The surface this binder covers is a run of strands and turns near the N-terminus of the target, together with a short helix and a nearby loop. The target is a thioredoxin-dependent peroxiredoxin from a Thermoplasmata archaeon, and the binder is a nanobody of 112 residues.

Target sequence: MVGAGQPAPDFQEKLQDGTSFRLSSLRGKPVVLYFYPKADTPGCTIEAKGFRDHYSEFQKAGVQIVGVSTDDCPDQQAFATKYGLPFPLVADHGKRVANAYGVLRPTGTAKRVTFFIDPDGAIAEVVDVSDAAQHVERARARYL

Starting nanobody sequence: EVQLVESGGGLVQAGGSLRLSCVASGISSLSYEMAWYRQPPGNERDWVATIILSSPDYADSVKGRFTVSRDNAKNTLYLQMNSLEPEDTATYYCWDELYKIWGQGTLVTVSS

In silico complex, binder last:
């Protein structure tokens, strides 16, 4: 697993709507890159709703929220539509992003880990806790 | 090579409507952040609209009259322009934020 002080591995993948996203396009802005095991499951839903409910505050602070799971584009889109999620969900179906970050489980799903990435692309902090709500609370404490 | 080609410009009377298209080629999908700009004759390029995922944002001068949208299956960005005014006369450009590229532009002329 990559850690604080390391450059965040760059990637280009599709989002929930099939459009292309590259992490390095967000240079100049702090990024909350959060990994979750599976769209539309209880813990992942708590986490996504928490980021959604505070999304306007993150936007005002210039902080970018990006979610990642190994779900495909249709499942990520269904998740975003069902809960009104306004931020990018990376469809890491090929598991390349989870593997590059060292958060891919043997089950083929991502571990719940959040990376706080500085505007220069370096990882400033890693949140590796099982409690889904804590990932949102830690992001709020750091940036809001 | 990634290219953007705008089309749909032309001459239209004030109060009329036009729909501009921007087709992206050399890529398998549109970038998640796309924009429209316009350059009035003898002036600098002005921002018109941005779309991030399904979330549009507009310059005040076009808000309520213009709508940005896209068809990701066709790699096409659209700008629906309604209630056109002579001040909307410009060359309209598509912008891709991921690749940092401009299209060649399409001329819109609004006559009174």
């Amino acid at each position: 697993m990559v850690g604080a002080g390391q450059p965040a591995p760059d990637f280009q993948e599709k989002l929930q709507d099939g459009t292309s996203f590259r992490l390095s396009s967000l240079r100049g802005k702090p990024v909350v890159l959060y990994f979750y095991p599976k769209a539309d499951t209880p813990g992942c839903t708590i986490e996504a709703k928490g980021f959604r409910d505070h999304y306007s505050e993150f936007q005002k602070a210039g902080v970018q929220i990006v979610g990642v799971s190994t779900d495909d584009c249709p499942d990520q889109q269904a998740f975003a539509t069902k809960y009104g999620l306004p931020f990018p969900l990376v469809a890491d179906h090929g598991k390349r992003v989870a593997n590059a970050y060292g958060v891919l489980r043997p089950t083929g799903t991502a571990k719940r880990v959040t990376f706080f990435i500085d505007p220069d692309g370096a990882i400033a902090e890693v949140v590796d806790v099982s409690d889904a709500a804590q990932h949102v609370e830690r992001a709020r404490a750091r940036y809001l | 090579e990634v290219q953007l080609v705008e089309s749909g410009g032309g001459l239209v009377q004030a109060g009329g409507s036009l729909r501009l298209s921007c087709v992206a080629s050399g890529i398998s999908s549109l970038s998640y952040e796309m924009a429209w700009y316009r350059q009035p004759p003898g002036n600098e390029r002005d921002w018109v609209a941005t779309i991030i995922l399904s979330s549009p944002d507009y310059a005040d001068s076009v808000k309520g009259r213009f709508t940005v949208s896209r068809d990701n299956a066709k790699n096409t960005l659209y700008l629906q322009m309604n209630s056109l005014e002579p001040e909307d006369t410009a060359t309209y450009y598509c912008w891709d934020e991921l690749y940092k590229i401009w299209g060649q532009g399409t001329l819109v002329t609004v006559s009174s």

Residues are numbered sequentially along each chain, not by an antibody scheme. Every structure and outcome here is a computed prediction, untested in the laboratory. Each variant makes one change to the incumbent, the best design so far, and is judged against it.

In the starting design, the binder's L53 in CDR2 rests against L15, F87 and P88 of the target. Is the effect of L53R on predicted affinity positive, negative, or null?

Negative, and strongly so. The variant cannot be placed on the target with confidence. The leucine's partners are all nonpolar, and they probably offer a long, charged arginine nothing to make up for the water it would lose. The starting design remains the incumbent.

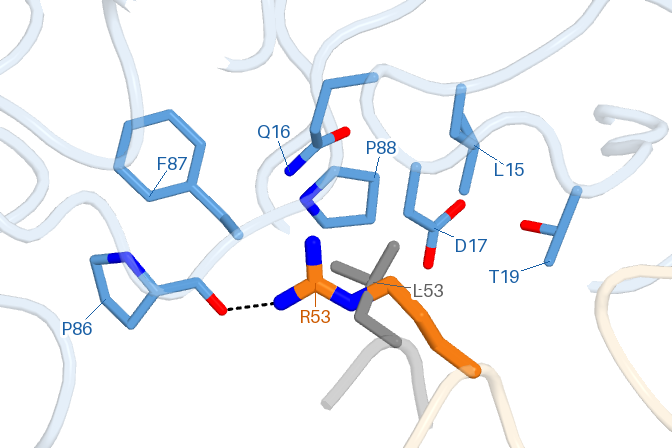
L53R is shown near target L15, F87 and P88, with the old side chain in gray, the new one in orange and target residues in blue. These views use one predicted model apiece and draw its polar contacts as dashes; some don't hold up in repeat predictions, and the text doesn't count them.

The binder's Y32 in CDR1 lies against target L15 and F21, and its backbone hydrogen-bonds to that of target S20. Suppose Y32W were introduced. What would happen to binding?

It is predicted to improve. Tryptophan keeps those contacts and also reaches target L26 and P88. Its larger ring system likely covers more of this hydrophobic patch. This variant becomes the incumbent.

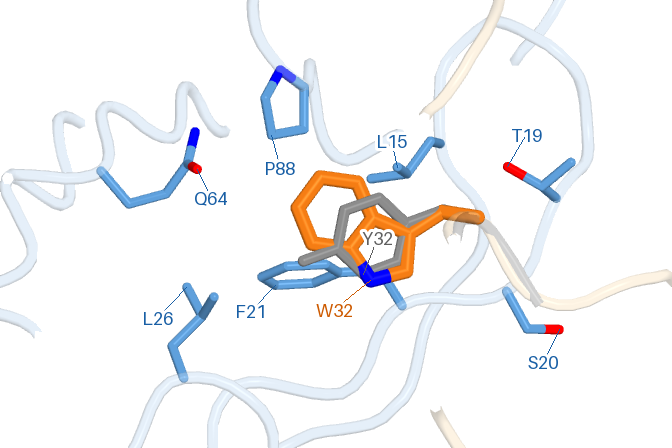
Y32W is shown with target L15, S20, F21, L26 and P88.

In CDR3, the binder's L98 leans on target S20 and R22, and its backbone hydrogen-bonds to R22. Is L98I likely to make the binder stickier toward the target?

Yes, the prediction is stickier. Isoleucine still meets S20 and R22 and adds F21, although the hydrogen bond is no longer seen. The two side chains are the same size, so the gain probably comes from shape, with the branch nearer the backbone fitting better against the target strand. L98I joins Y32W in the incumbent.

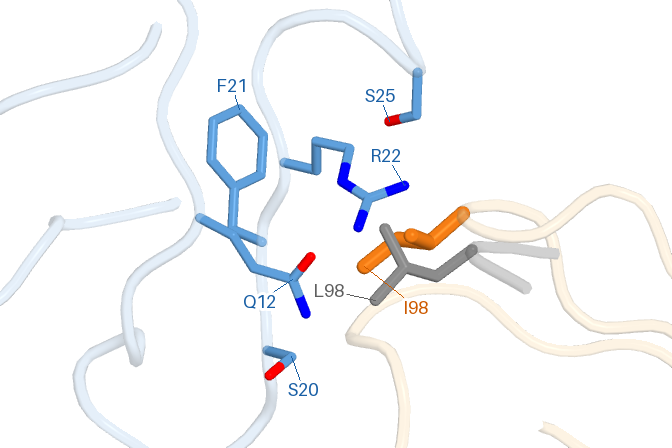
L98I is shown beside target S20, F21 and R22.

Next door, the binder's E97 only grazes S25, in the target's short helix. Would E97D raise affinity, lower it, or leave it alone?

The computed affinity stays about the same. Aspartate also just brushes S25. Shortening the side chain while keeping its charge seems to matter little when neither acid engages the target firmly. The incumbent keeps E97.

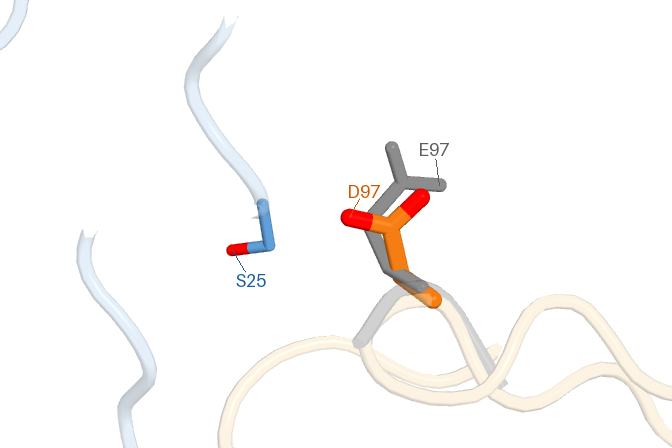
E97D is shown next to target S25.

The binder's Y99, also in CDR3, hydrogen-bonds to target Q12. If Y99A were introduced, what would become of binding?

It is predicted to weaken greatly. Alanine makes no lasting contact with the target, and the binder also loses the hydrogen bond from its S29 and the contact from its I98, both with target S20. The tyrosine may therefore help seat the binder along the strand as well as supply a bond of its own. Y99 stays.

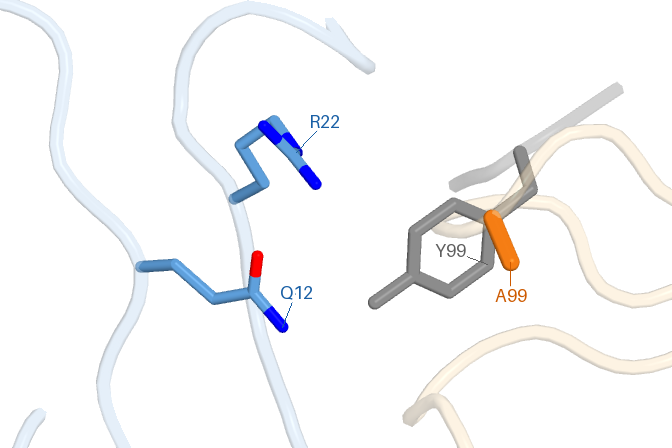
Y99A is shown with target Q12 and R22.

Y99F removes only the hydroxyl from the tyrosine that bonds to target Q12. Is it likely to make the binder stickier?

No, it is expected to be less sticky, though the loss is smaller than with alanine. Phenylalanine just skims target Q12 and R22, and a new hydrogen bond from binder S29 to the backbone of target G18 does not make up the difference. The hydroxyl itself appears to count, and the incumbent retains it.

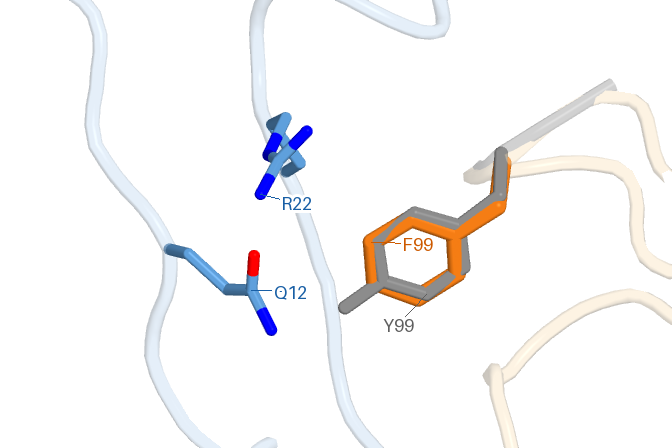
Y99F is shown with target Q12 and R22.

Back in CDR1, the binder's S31 makes only glancing contact with target T19 and S20. Is the modelled effect of S31D on affinity positive, negative, or null?

Sharply negative, and no reliable bound arrangement emerges. The serine's faint contacts do not explain so large a loss. Possibly a bigger, charged group is hard to accommodate between binder residues 30 and 32, whose backbones both bond to target S20. The serine is kept.

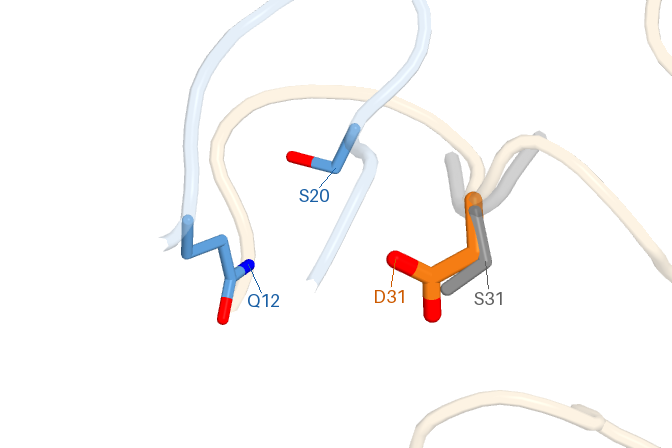
S31D is shown near target Q12 and S20, with the variant laid onto the earlier design's pose.

In the incumbent, the binder's L53 sits against target L15 and P88. Suppose L53N were introduced. How would binding respond?

It is predicted to become much weaker, and the binder's position on the target turns uncertain. Asparagine is close to leucine in size and carries no charge, so polarity alone seems enough to spoil the match with this nonpolar spot. The change is discarded.

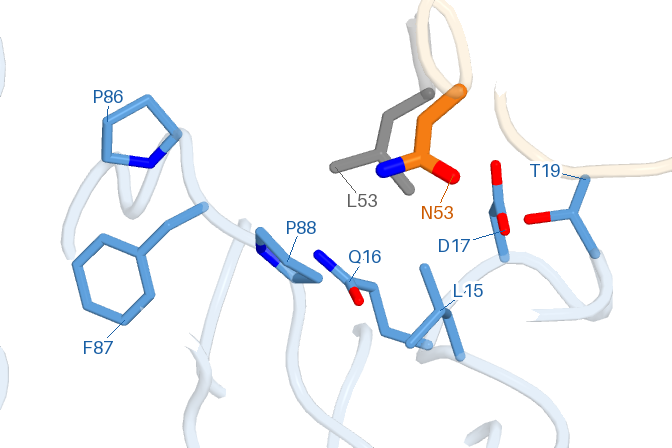
L53N is shown near target L15, F87 and P88, with the variant laid onto the earlier design's pose.

L53F puts an aromatic ring in place of that same leucine against target L15 and P88. Is the binder likely to be stickier for it?

No, it is predicted to be far less sticky. Phenylalanine touches L15 and P88 and extends to target Q16, D17 and F87, so the contacts alone do not account for the loss. The rigid ring may fit poorly, or crowd the polar turn at Q16 and D17. Touching more of the target need not mean fitting it better, and L53 stays.

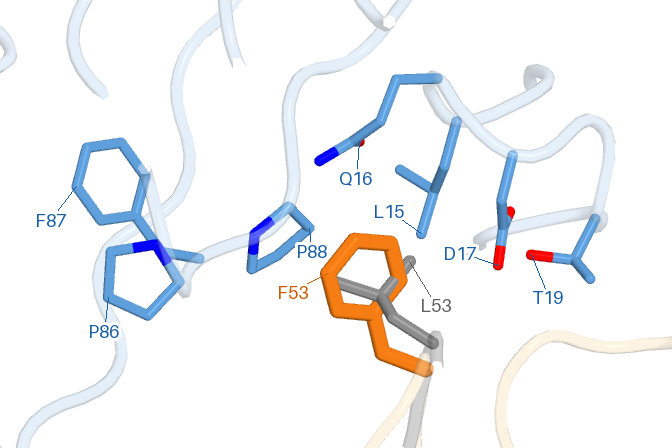
L53F is shown with target L15, Q16, D17, F87 and P88.

The binder's W32 now covers target L15, S20, F21 and P88, with its backbone bonded to S20. Does W32E have a positive, negative, or null effect on affinity?

The predicted effect is very negative, and the complex can no longer be modelled with confidence. Glutamate removes the broad ring and brings a charge to a largely hydrophobic patch, and both are likely to be costly. The incumbent is unchanged.

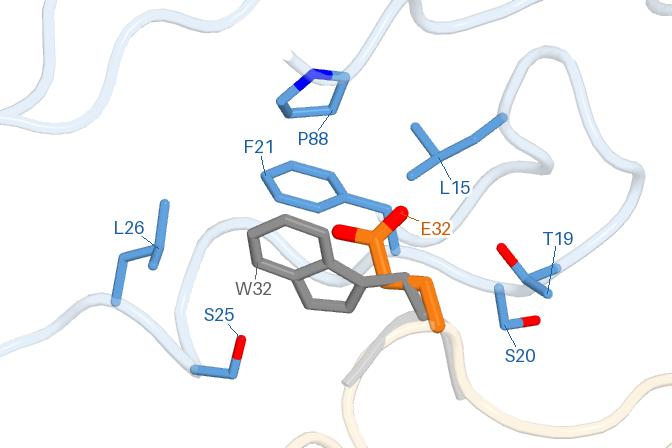
W32E is shown near target L15, S20, F21 and P88, with the variant laid onto the earlier design's pose.

Suppose instead that W32L replaced the tryptophan lying over target L15, S20, F21 and P88. What would binding do?

It is expected to weaken severely, again without a trustworthy placement on the target. Leucine is nonpolar, so hydrophobicity is apparently not enough here. The patch seems to call for the width and flatness of an aromatic side chain. W32 is retained.

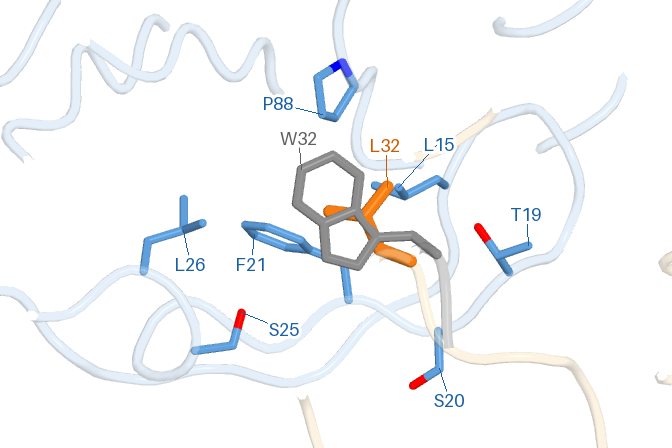
W32L is shown with target L15, S20, F21 and P88.

Y99T exchanges the binder's tyrosine, hydrogen-bonded to target Q12, for a smaller residue that also bears a hydroxyl. Is this likely to give a stickier binder?

No, the prediction is less sticky. Threonine holds no stable contact with the target, probably because its hydroxyl sits too near the backbone to reach Q12. Tyrosine alone among the residues tried here combines that reach with a bonding group, though the contacts do not show why threonine loses less than alanine. The incumbent keeps Y99.

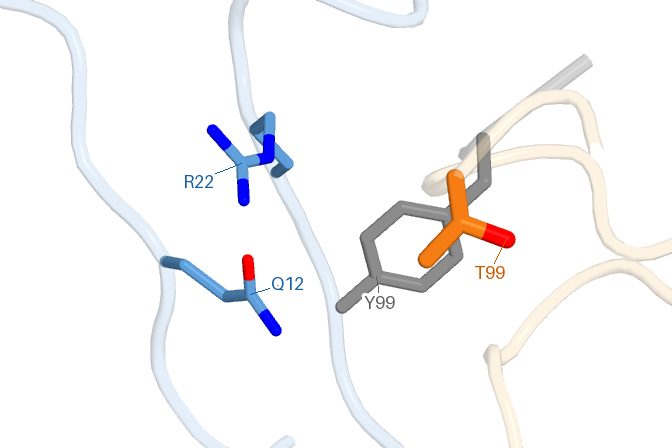
Y99T is shown with target Q12 and R22.

The binder's E97 still only grazes target S25. Is the effect of E97Q on computed affinity positive, negative, or null?

Positive. Glutamine hydrogen-bonds to both the side chain and the backbone of S25, and the binder's K100 gains a bond to that backbone too. An amide can donate hydrogen bonds, which the charged forms of glutamate and aspartate cannot, and this may be what lets it engage the helix. E97Q is carried forward with Y32W and L98I.

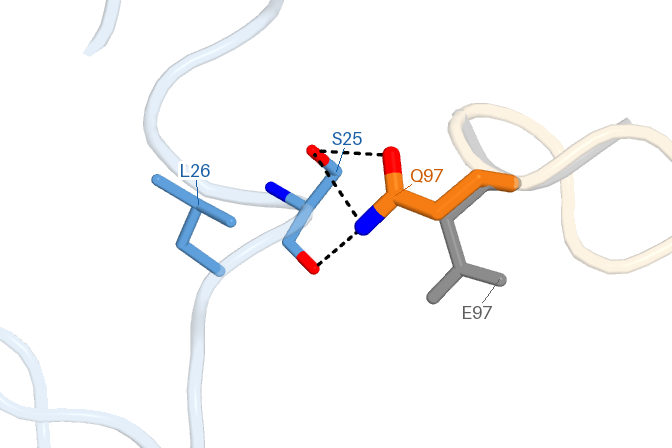
E97Q is shown beside target S25 and L26.

In this incumbent, the binder's W32 contacts target L15, S20, F21, Q64 and P88 and keeps its backbone bond to S20. If W32Y restored the original residue, what would happen to binding?

It is predicted to weaken. Tyrosine holds the other contacts but no longer meets Q64. Binder L53 picks up target Q16, while binder K100 loses its bond to target S25. The larger ring system still seems to fill the site better, even with CDR3 altered, so W32 remains.

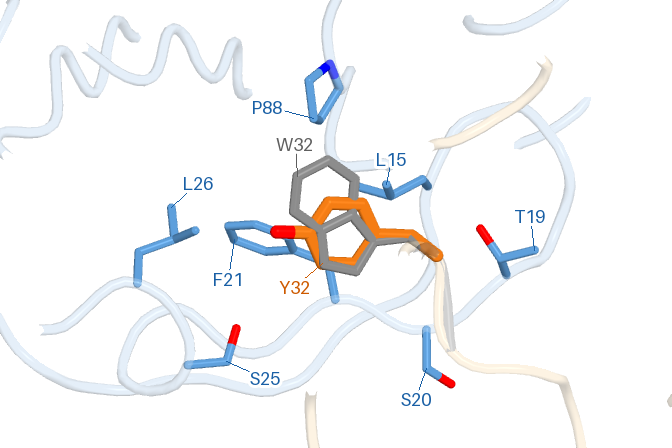
W32Y is shown with target L15, S20, F21 and P88.

The binder's I98 nestles against target S20, F21 and R22. Is I98F likely to make the binder stickier?

No, it is modelled as much less sticky, with no dependable docking on the target. Since even the step from leucine to isoleucine matters, this space is probably sensitive to shape, and a phenyl ring may be too bulky for it. The isoleucine stays.

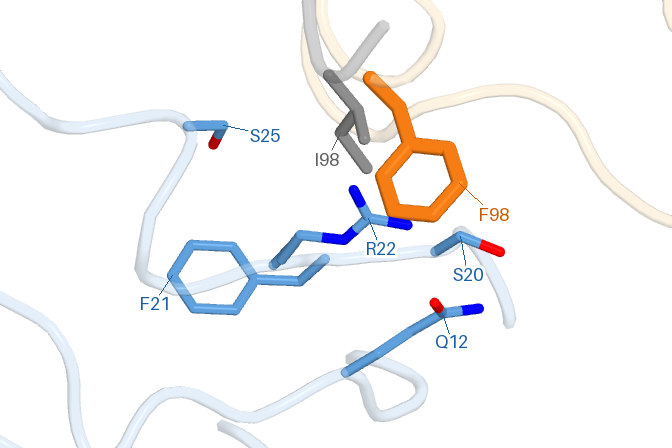
I98F is shown beside target S20, F21 and R22.

With Q97 now in the binder, L53 lies against target L15, F87 and P88. In this setting, is the effect of L53F on affinity positive, negative, or null?

Strongly negative in the prediction. The ring again keeps the leucine's partners and spreads to target Q16 and D17, and binder K100 loses its bond to target S25. The repeated loss suggests a poor fit at position 53 that the change in CDR3 does not relieve. The incumbent stands.

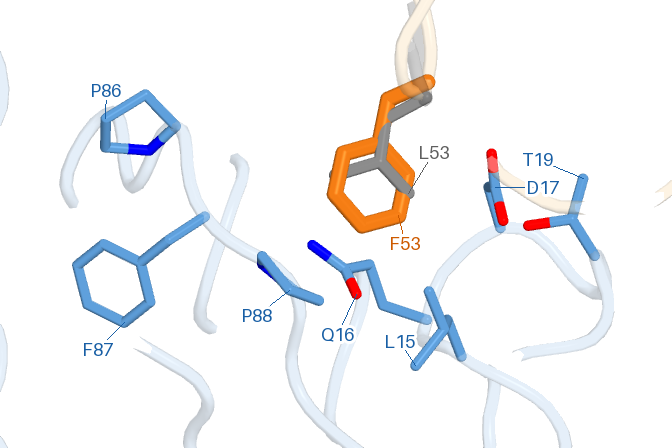
L53F is shown in the design carrying Q97, with target L15, Q16, D17, F87 and P88.

The best design overall carries Y32W, E97Q and L98I. It is predicted to bind far better than the starting nanobody, and its interface is modelled with confidence.

Final nanobody sequence: EVQLVESGGGLVQAGGSLRLSCVASGISSLSWEMAWYRQPPGNERDWVATIILSSPDYADSVKGRFTVSRDNAKNTLYLQMNSLEPEDTATYYCWDQIYKIWGQGTLVTVSS

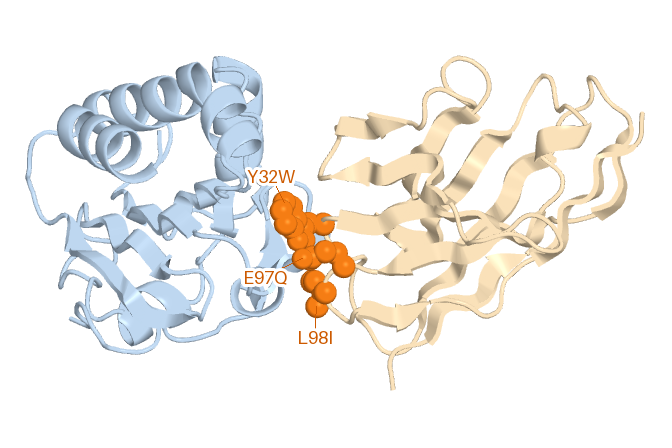
The whole final complex is shown with the target in pale blue, the binder in pale orange and the side chains that differ from the start as orange spheres.

The predictions favor a binder that covers the target's hydrophobic patch around L15, F21, F87 and P88 with closely fitting side chains. That means a broad aromatic at binder position 32, where tryptophan leads tyrosine, and a medium aliphatic residue, leucine, at 53. Isoleucine at 98 suits the neighboring stretch of target strand from S20 to R22.

Around this core they favor neutral hydrogen-bonding groups: tyrosine at 99 to reach target Q12, and glutamine at 97 to engage target S25 alongside binder K100. Binder S29, L30 and W32 bond to target S20, the latter two through their backbones, and framework N72 bonds to the backbone of target D17, although the roles of S29, L30 and N72 are not probed by any variant.

The choices to avoid, on these predictions, are charged or polar residues at 53, glutamate or a smaller hydrophobe at 32, aspartate in place of serine at 31, phenylalanine at 53 or 98, and anything at 99 that gives up the tyrosine's reach or its hydroxyl.